Edits to a minibinder against a bacteriophage protein

The target is a bacteriophage protein from Enterobacteriaceae, or possibly one domain of it.

Target sequence: MGLDIYIETQPKNDLNNDASRKKVAYFRKFNALFGWMERNVGEVKNCELLELTMNDICALKAHLMHMNESNCEEYLPTCEGFFFGSQEYDEGYWHDVGELKKLVEELIKNHDFHNNRLTFCAWW

Starting binder sequence: HLSEEEKELPVIREVYEELKYNLLKQAREAGGSEEELEEAAQEARSTFLDLLERVRKRWARKAAAQ

Folding the sequences together gives this model.
């Protein structure tokens, strides 16, 4: 099976309505993101939502803008876990980094953090 | 010659400016009163201070671990 990561939004005044929930990203075995969330946001519990704030997204954006192939282990190190995927900084890692960069740029440009909850959820 | 910590500051400033632009844009679209615009600018400044504190804390933890 393995690590699945979901990033979702939902209007804060409509949290009991499944139809208002929107998936904005999905990552498979992006274990470095799991580790980042634990270090910078809070404890990640299996299949439980972790709320992401505007400040969390800005911090993530700053790390992503600063990191490169020579310093990525400092900012977005891979981590171990049962079926969490590769610990290598390989093509899959950099593909996921690229997708994450697109996500955080879009969120900072267009997401209304005041009225919409943003959540991280990992299944493993 | 800048330390690794000091090299993060220009990036944080760029994120802050980007956020500020977008928060002000959202405030203008919502009505754009002087108070709403000032609240948006203040929110961006608060985020900037949070980013600075995160950098300071991270490097303090690294220094303590050495």
């Amino acid at each position: 099976m393995g690590l699945d990561i979901y990033i979702e939004t939902q209007p804060k005044n409509d949290l009991n309505n499944d139809a208002s929930r929107k998936k904005v990203a999905y990552f498979r075995k992006f274990n470095a993101l799991f580790g980042w969330m634990e270090r910078n946001v809070g404890e990640v519990k299996n299949c439980e939502l972790l709320e992401l704030t505007m400040n969390d997204i800005c911090a993530l954006k700053a790390h992503l803008m600063h990191m490169n192939e020579s310093n990525c282990e400092e900012y977005l190190p891979t981590c171990e876990g049962f079926f969490f995927g590769s610990q290598e900084y390989d093509e899959g890692y950099w593909h996921d980094v690229g997708e994450l960069k697109k996500l955080v740029e879009e969120l900072i440009k267009n997401h209304d953090f005041h009225n919409n909850r943003l959540t991280f959820c990992a299944w493993w | 010659h800048l330390s690794e910590e000091e090299k993060e500051l220009p990036v944080i400033r760029e994120v802050y400016e980007e956020l500020k632009y977008n928060l002000l844009k959202q405030a203008r679209e919502a009505g754009g009163s002087e108070e709403e615009l000032e609240e948006a600018a203040q929110e961006a400044r608060s985020t900037f201070l949070d980013l600075l504190e995160r950098v300071r804390k991270r490097w303090a933890r690294k220094a303590a671990a050495q």

All structures and binding changes described here come from computational predictions, and none was measured.

The first mutant, N22V/L51F, was predicted to be severely damaging. On the binder's first helix, valine still touched target I108 but lost asparagine's hydrogen bond to that backbone and its contact with target K109. On the second helix, L51 had rested against target C58 and A59, whereas phenylalanine reached only A59. Nearby binder T47 and D50 also lost interactions with target N55, suggesting that the ring displaced the helix. The starting design remained the baseline.

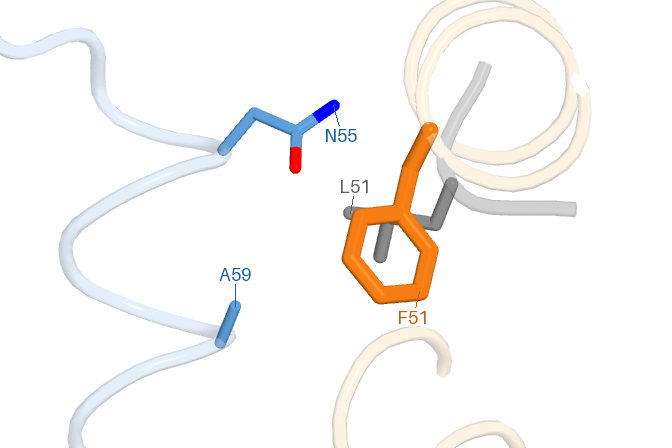
L51F near target N55 and A59, with the old binder laid onto the new pose, the old side chain in gray, the new one in orange and target residues in blue. Here and below, any dashes link polar atoms that lie close in one sampled model; the discussion ignores those that don't recur across predictions.

With Q26K/W59H, predicted binding improved. Lysine on the first helix kept glutamine's hydrogen bond to the backbone of target H111 and added contact with target N110. On the second helix, tryptophan had only grazed target E74 and Y75, and histidine made no lasting contact. Binder N22 let go of target I108, and binder E43 of target H114, so the contacts do not clearly explain the gain. Both edits entered the baseline.

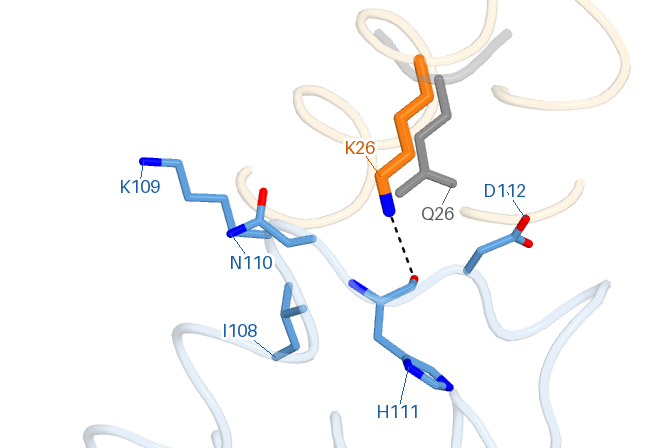
Q26K alongside target residues I108 through D112.

E18G/R58S sharply reduced predicted binding. Binder E18 had formed a salt bridge with target K61 and leaned against I108, while binder R58 had paired with target E74 and lain against Y75. Glycine and serine preserved almost none of this. Binder N22 regained its hold on target I108, but the loss of charge pairing on both helices probably outweighed that. Glycine also tends to destabilize a helix. Neither edit was kept.

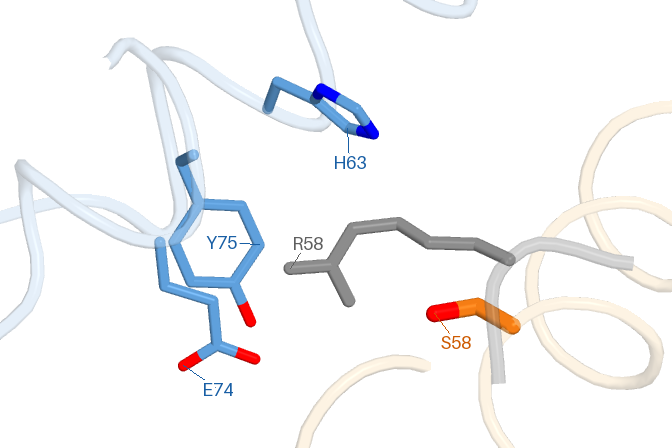
R58S with target H63, E74 and Y75.

L23I/K26Y was also predicted to be very damaging. Isoleucine, like leucine, touched target M54. Tyrosine spread across target N110, H111 and D112, and its hydrogen bond went to the backbone of N110 instead of H111. Binder N22 gained backbone hydrogen bonds to the target, while binder E18 slipped off target I108. The contacts offer no clear reason for so large a decline, and show that a busier interface need not be a better one. The baseline stood.

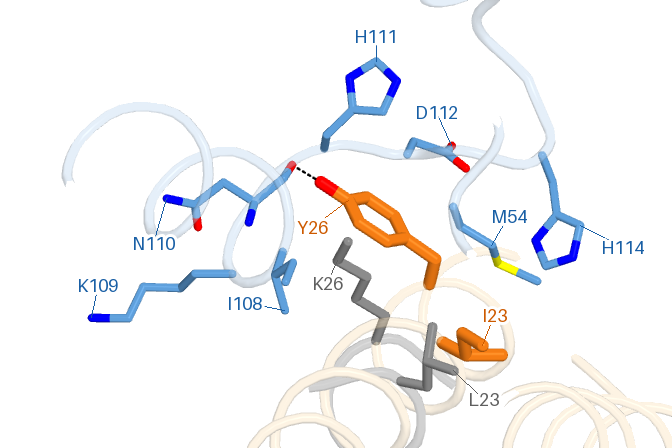
K26Y and L23I with target M54, I108 through D112, and H114.

Predicted binding fell steeply for E14L/V15W. In the baseline's first helix, E14 lay against target M65, and V15 nestled among target C58, K61 and A62. The mutant could not be placed reliably on the target, so its contacts are unknown. Tryptophan may be too bulky for a space that suits valine, although the leucine could have contributed. Both edits were dropped.

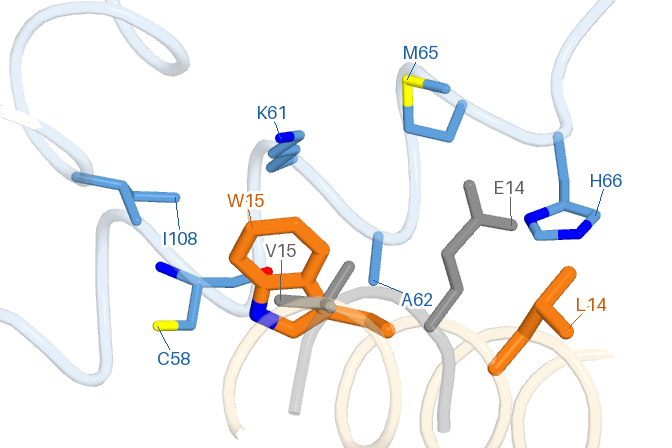
V15W and E14L with target C58, K61, A62, M65, H66 and I108.

K7A/R13I was predicted to be tolerated. Lysine and alanine at binder position 7 both just brushed target H66, and neither arginine nor isoleucine at position 13 engaged the target consistently. Binder E4 lost a hydrogen bond to target H66 at no evident cost. These first-helix positions appeared peripheral, and with nothing gained, the baseline was retained.

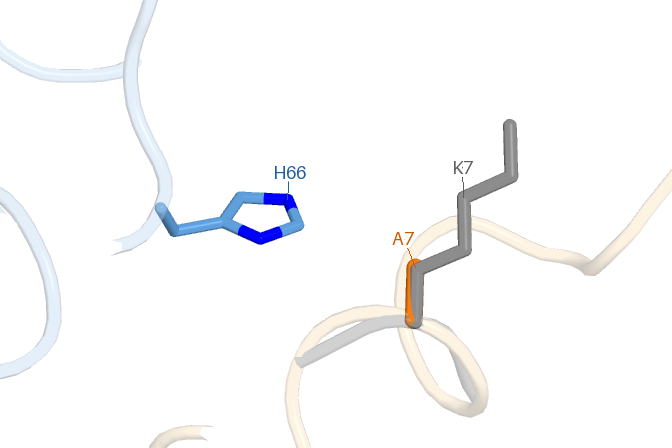
K7A beside target H66.

For E18D/L51D, the prediction was a large loss of binding. The shorter aspartate at binder position 18 still paired with target K61, but touched C58 in place of I108. Aspartate at position 51 gave up leucine's contacts with target C58 and A59 and only skimmed N55. Along the second helix, T47, R54 and R58 also lost polar interactions. Putting a charge against a largely nonpolar patch plausibly unsettled that helix, though the edits were not tested separately. They were discarded.

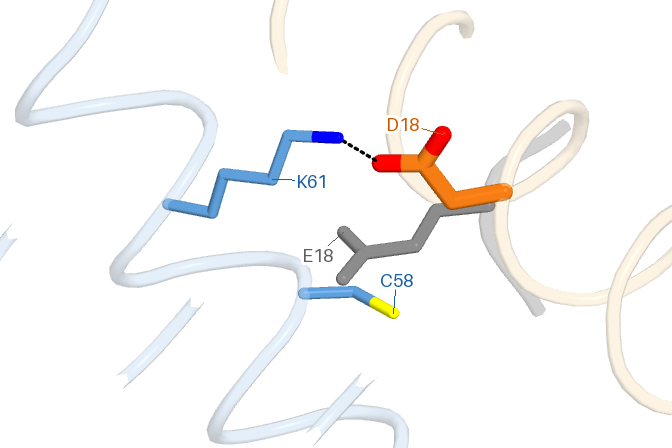
E18D with target C58 and K61, the old binder laid onto the new pose.

E4K/D50E was predicted to be highly damaging. Near the binder's N terminus, lysine turned a like-charge encounter with target E74 into a salt bridge, but surrendered glutamate's hydrogen bonds to target H66 and Y75. On the second helix, E50 added a hydrogen bond to target N55. Meanwhile, binder R58 left target E74 and Y75 and bonded to H63. The new lysine may have competed with R58 for E74, so an attractive local charge pair could have come at a neighbor's expense. The baseline did not change.

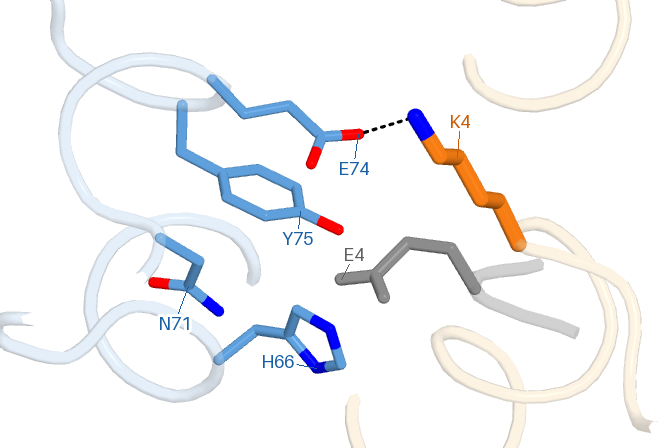
E4K with target H66, N71, E74 and Y75.

K7F/E43D reduced predicted binding. Phenylalanine at binder position 7 made no more of target H66 than lysine had. On the second helix, E43 had rested against target M54, which the shorter aspartate hardly reached. Binder T47 loosened against target N55, and binder E4 lost its hydrogen bond to target H66. Since position 7 had accepted alanine, lost reach at 43 is a reasonable suspect, though the ring was not cleared of blame. The mutant was set aside.

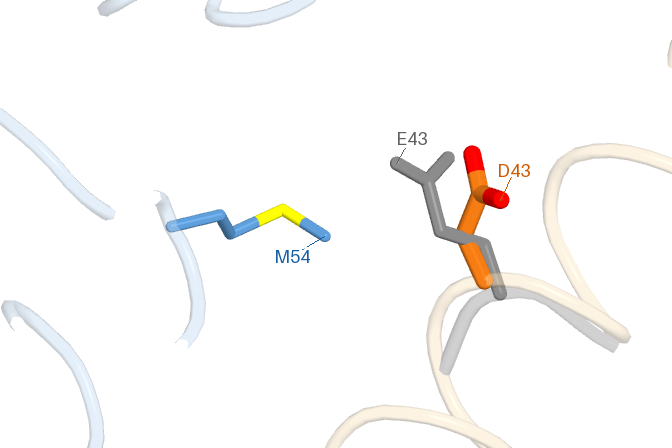
E43D next to target M54.

A major drop in predicted binding followed E8R/R54G. Binder E8 had sat against target H66 and Y75, hydrogen bonding to the tyrosine, whereas arginine made only glancing contact with these and H63. Binder R54 had formed a salt bridge with target D56, bonded to the backbone of N40 and covered A59, and glycine did none of that. Each helix thus lost a likely anchor, and neither edit was carried forward.

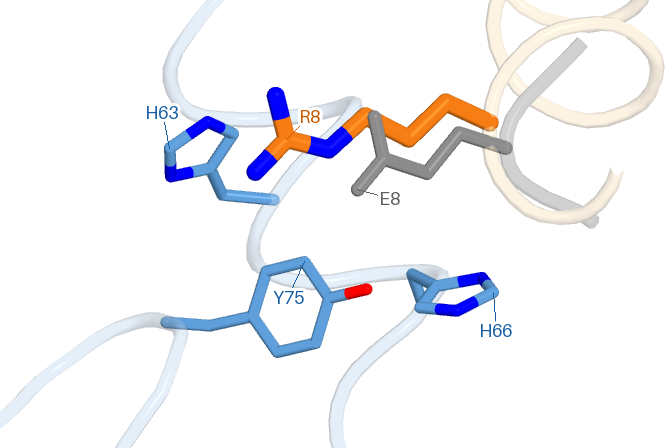
E8R with target H63, H66 and Y75.

V11I/K26R left predicted binding essentially unchanged. Isoleucine on the first helix met the same target residues as valine, A62, M65 and H66, so there seemed to be room for a slightly larger hydrophobic group. Arginine exchanged lysine's interactions with target N110 and H111 for contact with D112, suggesting that the hydrogen bond to the H111 backbone was dispensable. The baseline stayed in place.

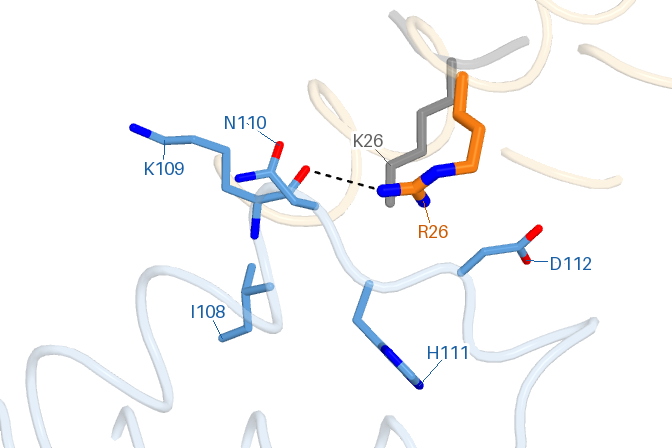
K26R alongside target residues I108 through D112.

E14R/D50M was predicted to be damaging. Arginine at binder position 14 still lay against target M65, and methionine at position 50 still touched target N55, so the contacts leave the result unexplained. Both edits removed a negative charge, which may have mattered for the binder's overall electrostatics. Neither was adopted.

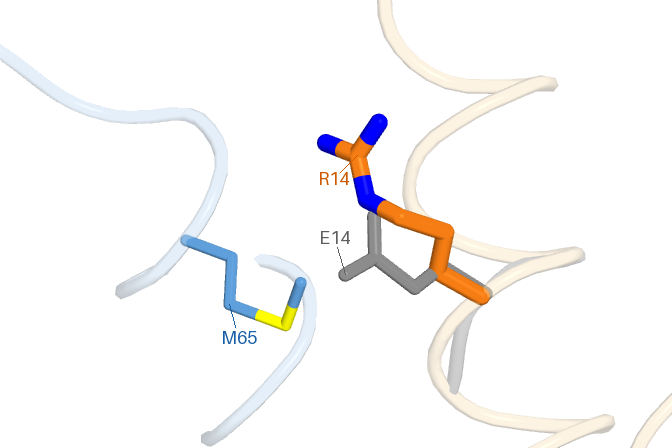
E14R beside target M65.

Predicted binding declined with T47S/K62A, both on the second helix. Serine kept threonine's hydrogen bond to target N55 but, lacking the methyl group, no longer fitted closely against N55 and C58. Alanine removed the salt bridge from binder K62 to target E74, and binder R58 also disengaged from target E74 and Y75. Either the poorer packing or the weakened helix end could account for the decline. The baseline was kept.

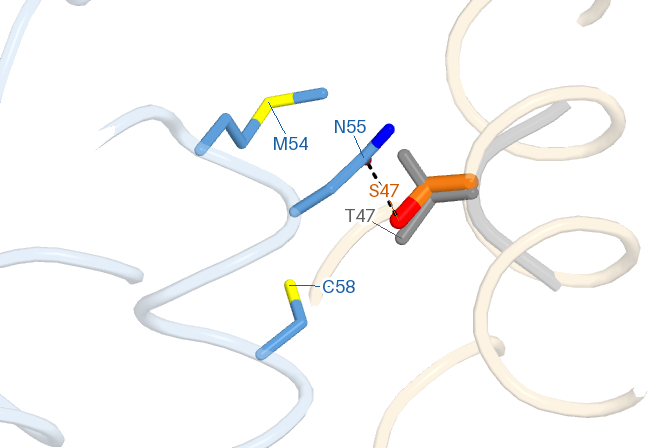
T47S with target M54, N55 and C58.

V15A/L51M was predicted to be strongly damaging, and no dependable bound arrangement emerged. Binder V15 and L51 had approached target C58 from different helices, with V15 also meeting K61 and A62, and L51 meeting A59. Alanine may have left a cavity, and flexible methionine may have fitted less well than leucine. Together with the earlier mutants at these positions, this suggested a core sensitive to both size and shape. The edits were rejected.

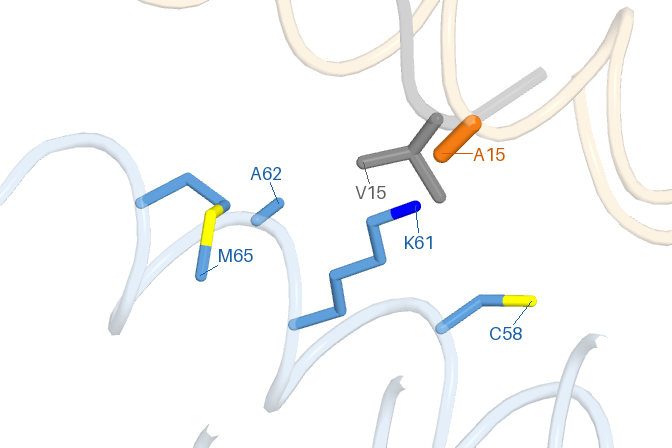
V15A with target C58, K61, A62 and M65.

N22V/R58F was predicted to be advantageous. Valine at binder position 22 touched target K109, as asparagine did in the baseline. Phenylalanine at position 58 gave up arginine's salt bridge with target E74 but settled against H63, E74 and Y75, a surface whose rings could well suit an aromatic partner. That was the more visible change, although neither edit was isolated. Valine's presence here also cast suspicion on L51F in the first mutant, albeit in a different background. This design became the baseline.

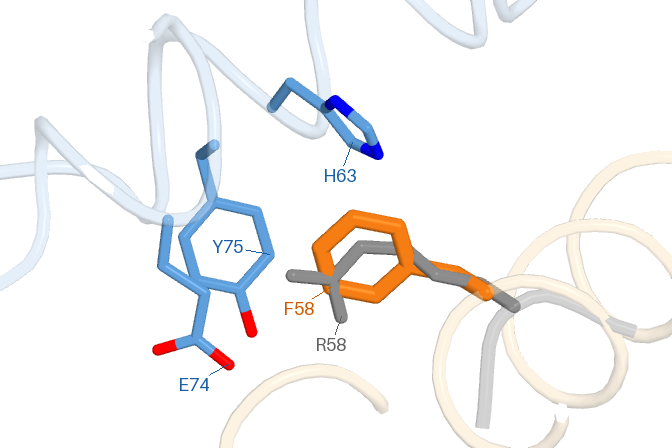
R58F with target H63, E74 and Y75.

With E8H/T47V, predicted binding stayed about level. Histidine at binder position 8 remained against target H66 and Y75, and valine, close to threonine in shape, remained against target N55 and C58. Each lost its predecessor's hydrogen bond, while binder E4 gained one to target Y75 and binder D50 one to target N55. Fit may matter more than hydrogen bonding at these positions, or the neighbors may have compensated. The edits were not taken up.

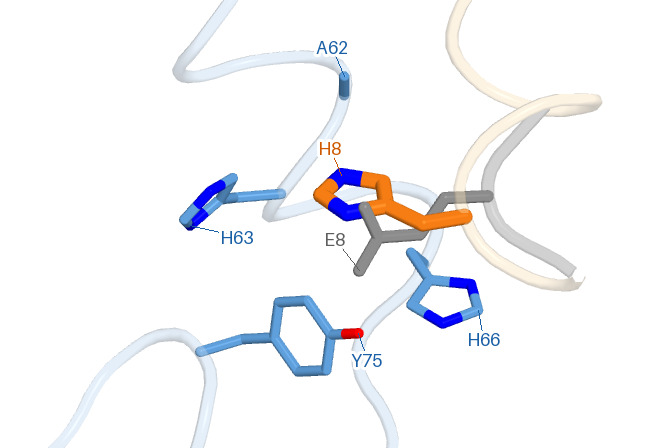
E8H with target A62, H63, H66 and Y75.

I12M/L19I, both on the first helix, lowered predicted binding. Methionine lost isoleucine's faint contact with target A62. Isoleucine at position 19 still met target M54 and C58, but binder V22 drew away from target K109 and binder T47 loosened against target N55. Branching closer to the backbone at 19, or altered packing within the binder at 12, may have shifted the helices. The baseline was retained.

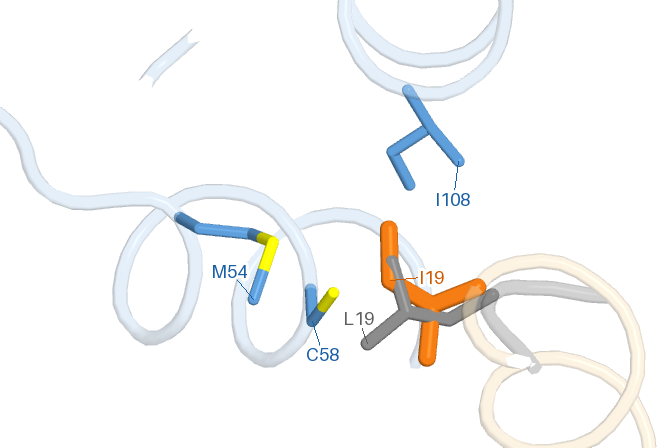
L19I with target M54, C58 and I108.

The best design overall carried N22V/Q26K/W59H/R58F. It was predicted to bind better than the starting design, with a confidently modelled interface.

Final binder sequence: HLSEEEKELPVIREVYEELKYVLLKKAREAGGSEEELEEAAQEARSTFLDLLERVRKFHARKAAAQ

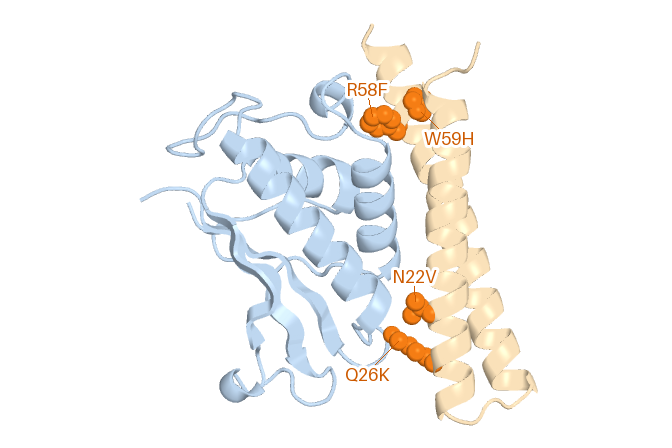
The final complex, with the target in pale blue, the binder in pale orange and side chains that differ from the start as orange spheres.

For this target, the predictions favor a closely fitted aliphatic core against the helix running from M54 to H66. Binder V11, V15, L19, L23 and L51 supply it, with valine or isoleucine accepted at 11 and a branched threonine or valine at 47. Because edits came in pairs, individual preferences are inferences, but every mutant that altered 15, 19, 23 or 51 fared worse.

Around that core, the predictions favor binder E18 opposite target K61, binder R54 opposite target D56, and binder K62 opposite target E74. The target's H63, H66 and Y75 region appears to suit phenylalanine at binder position 58, glutamate at 4, and glutamate or histidine at 8. At the other end, valine at binder position 22 and lysine or arginine at 26 sit well against target K109 through D112. Binder E14, E43 and D50 seem best retained, while 7 and 13 appear to offer some freedom.

The changes to avoid, according to the predictions, are bulky rings, charges or undersized side chains in the core, glycine in place of the salt-bridging residues, and positive charges at binder positions 4 and 8.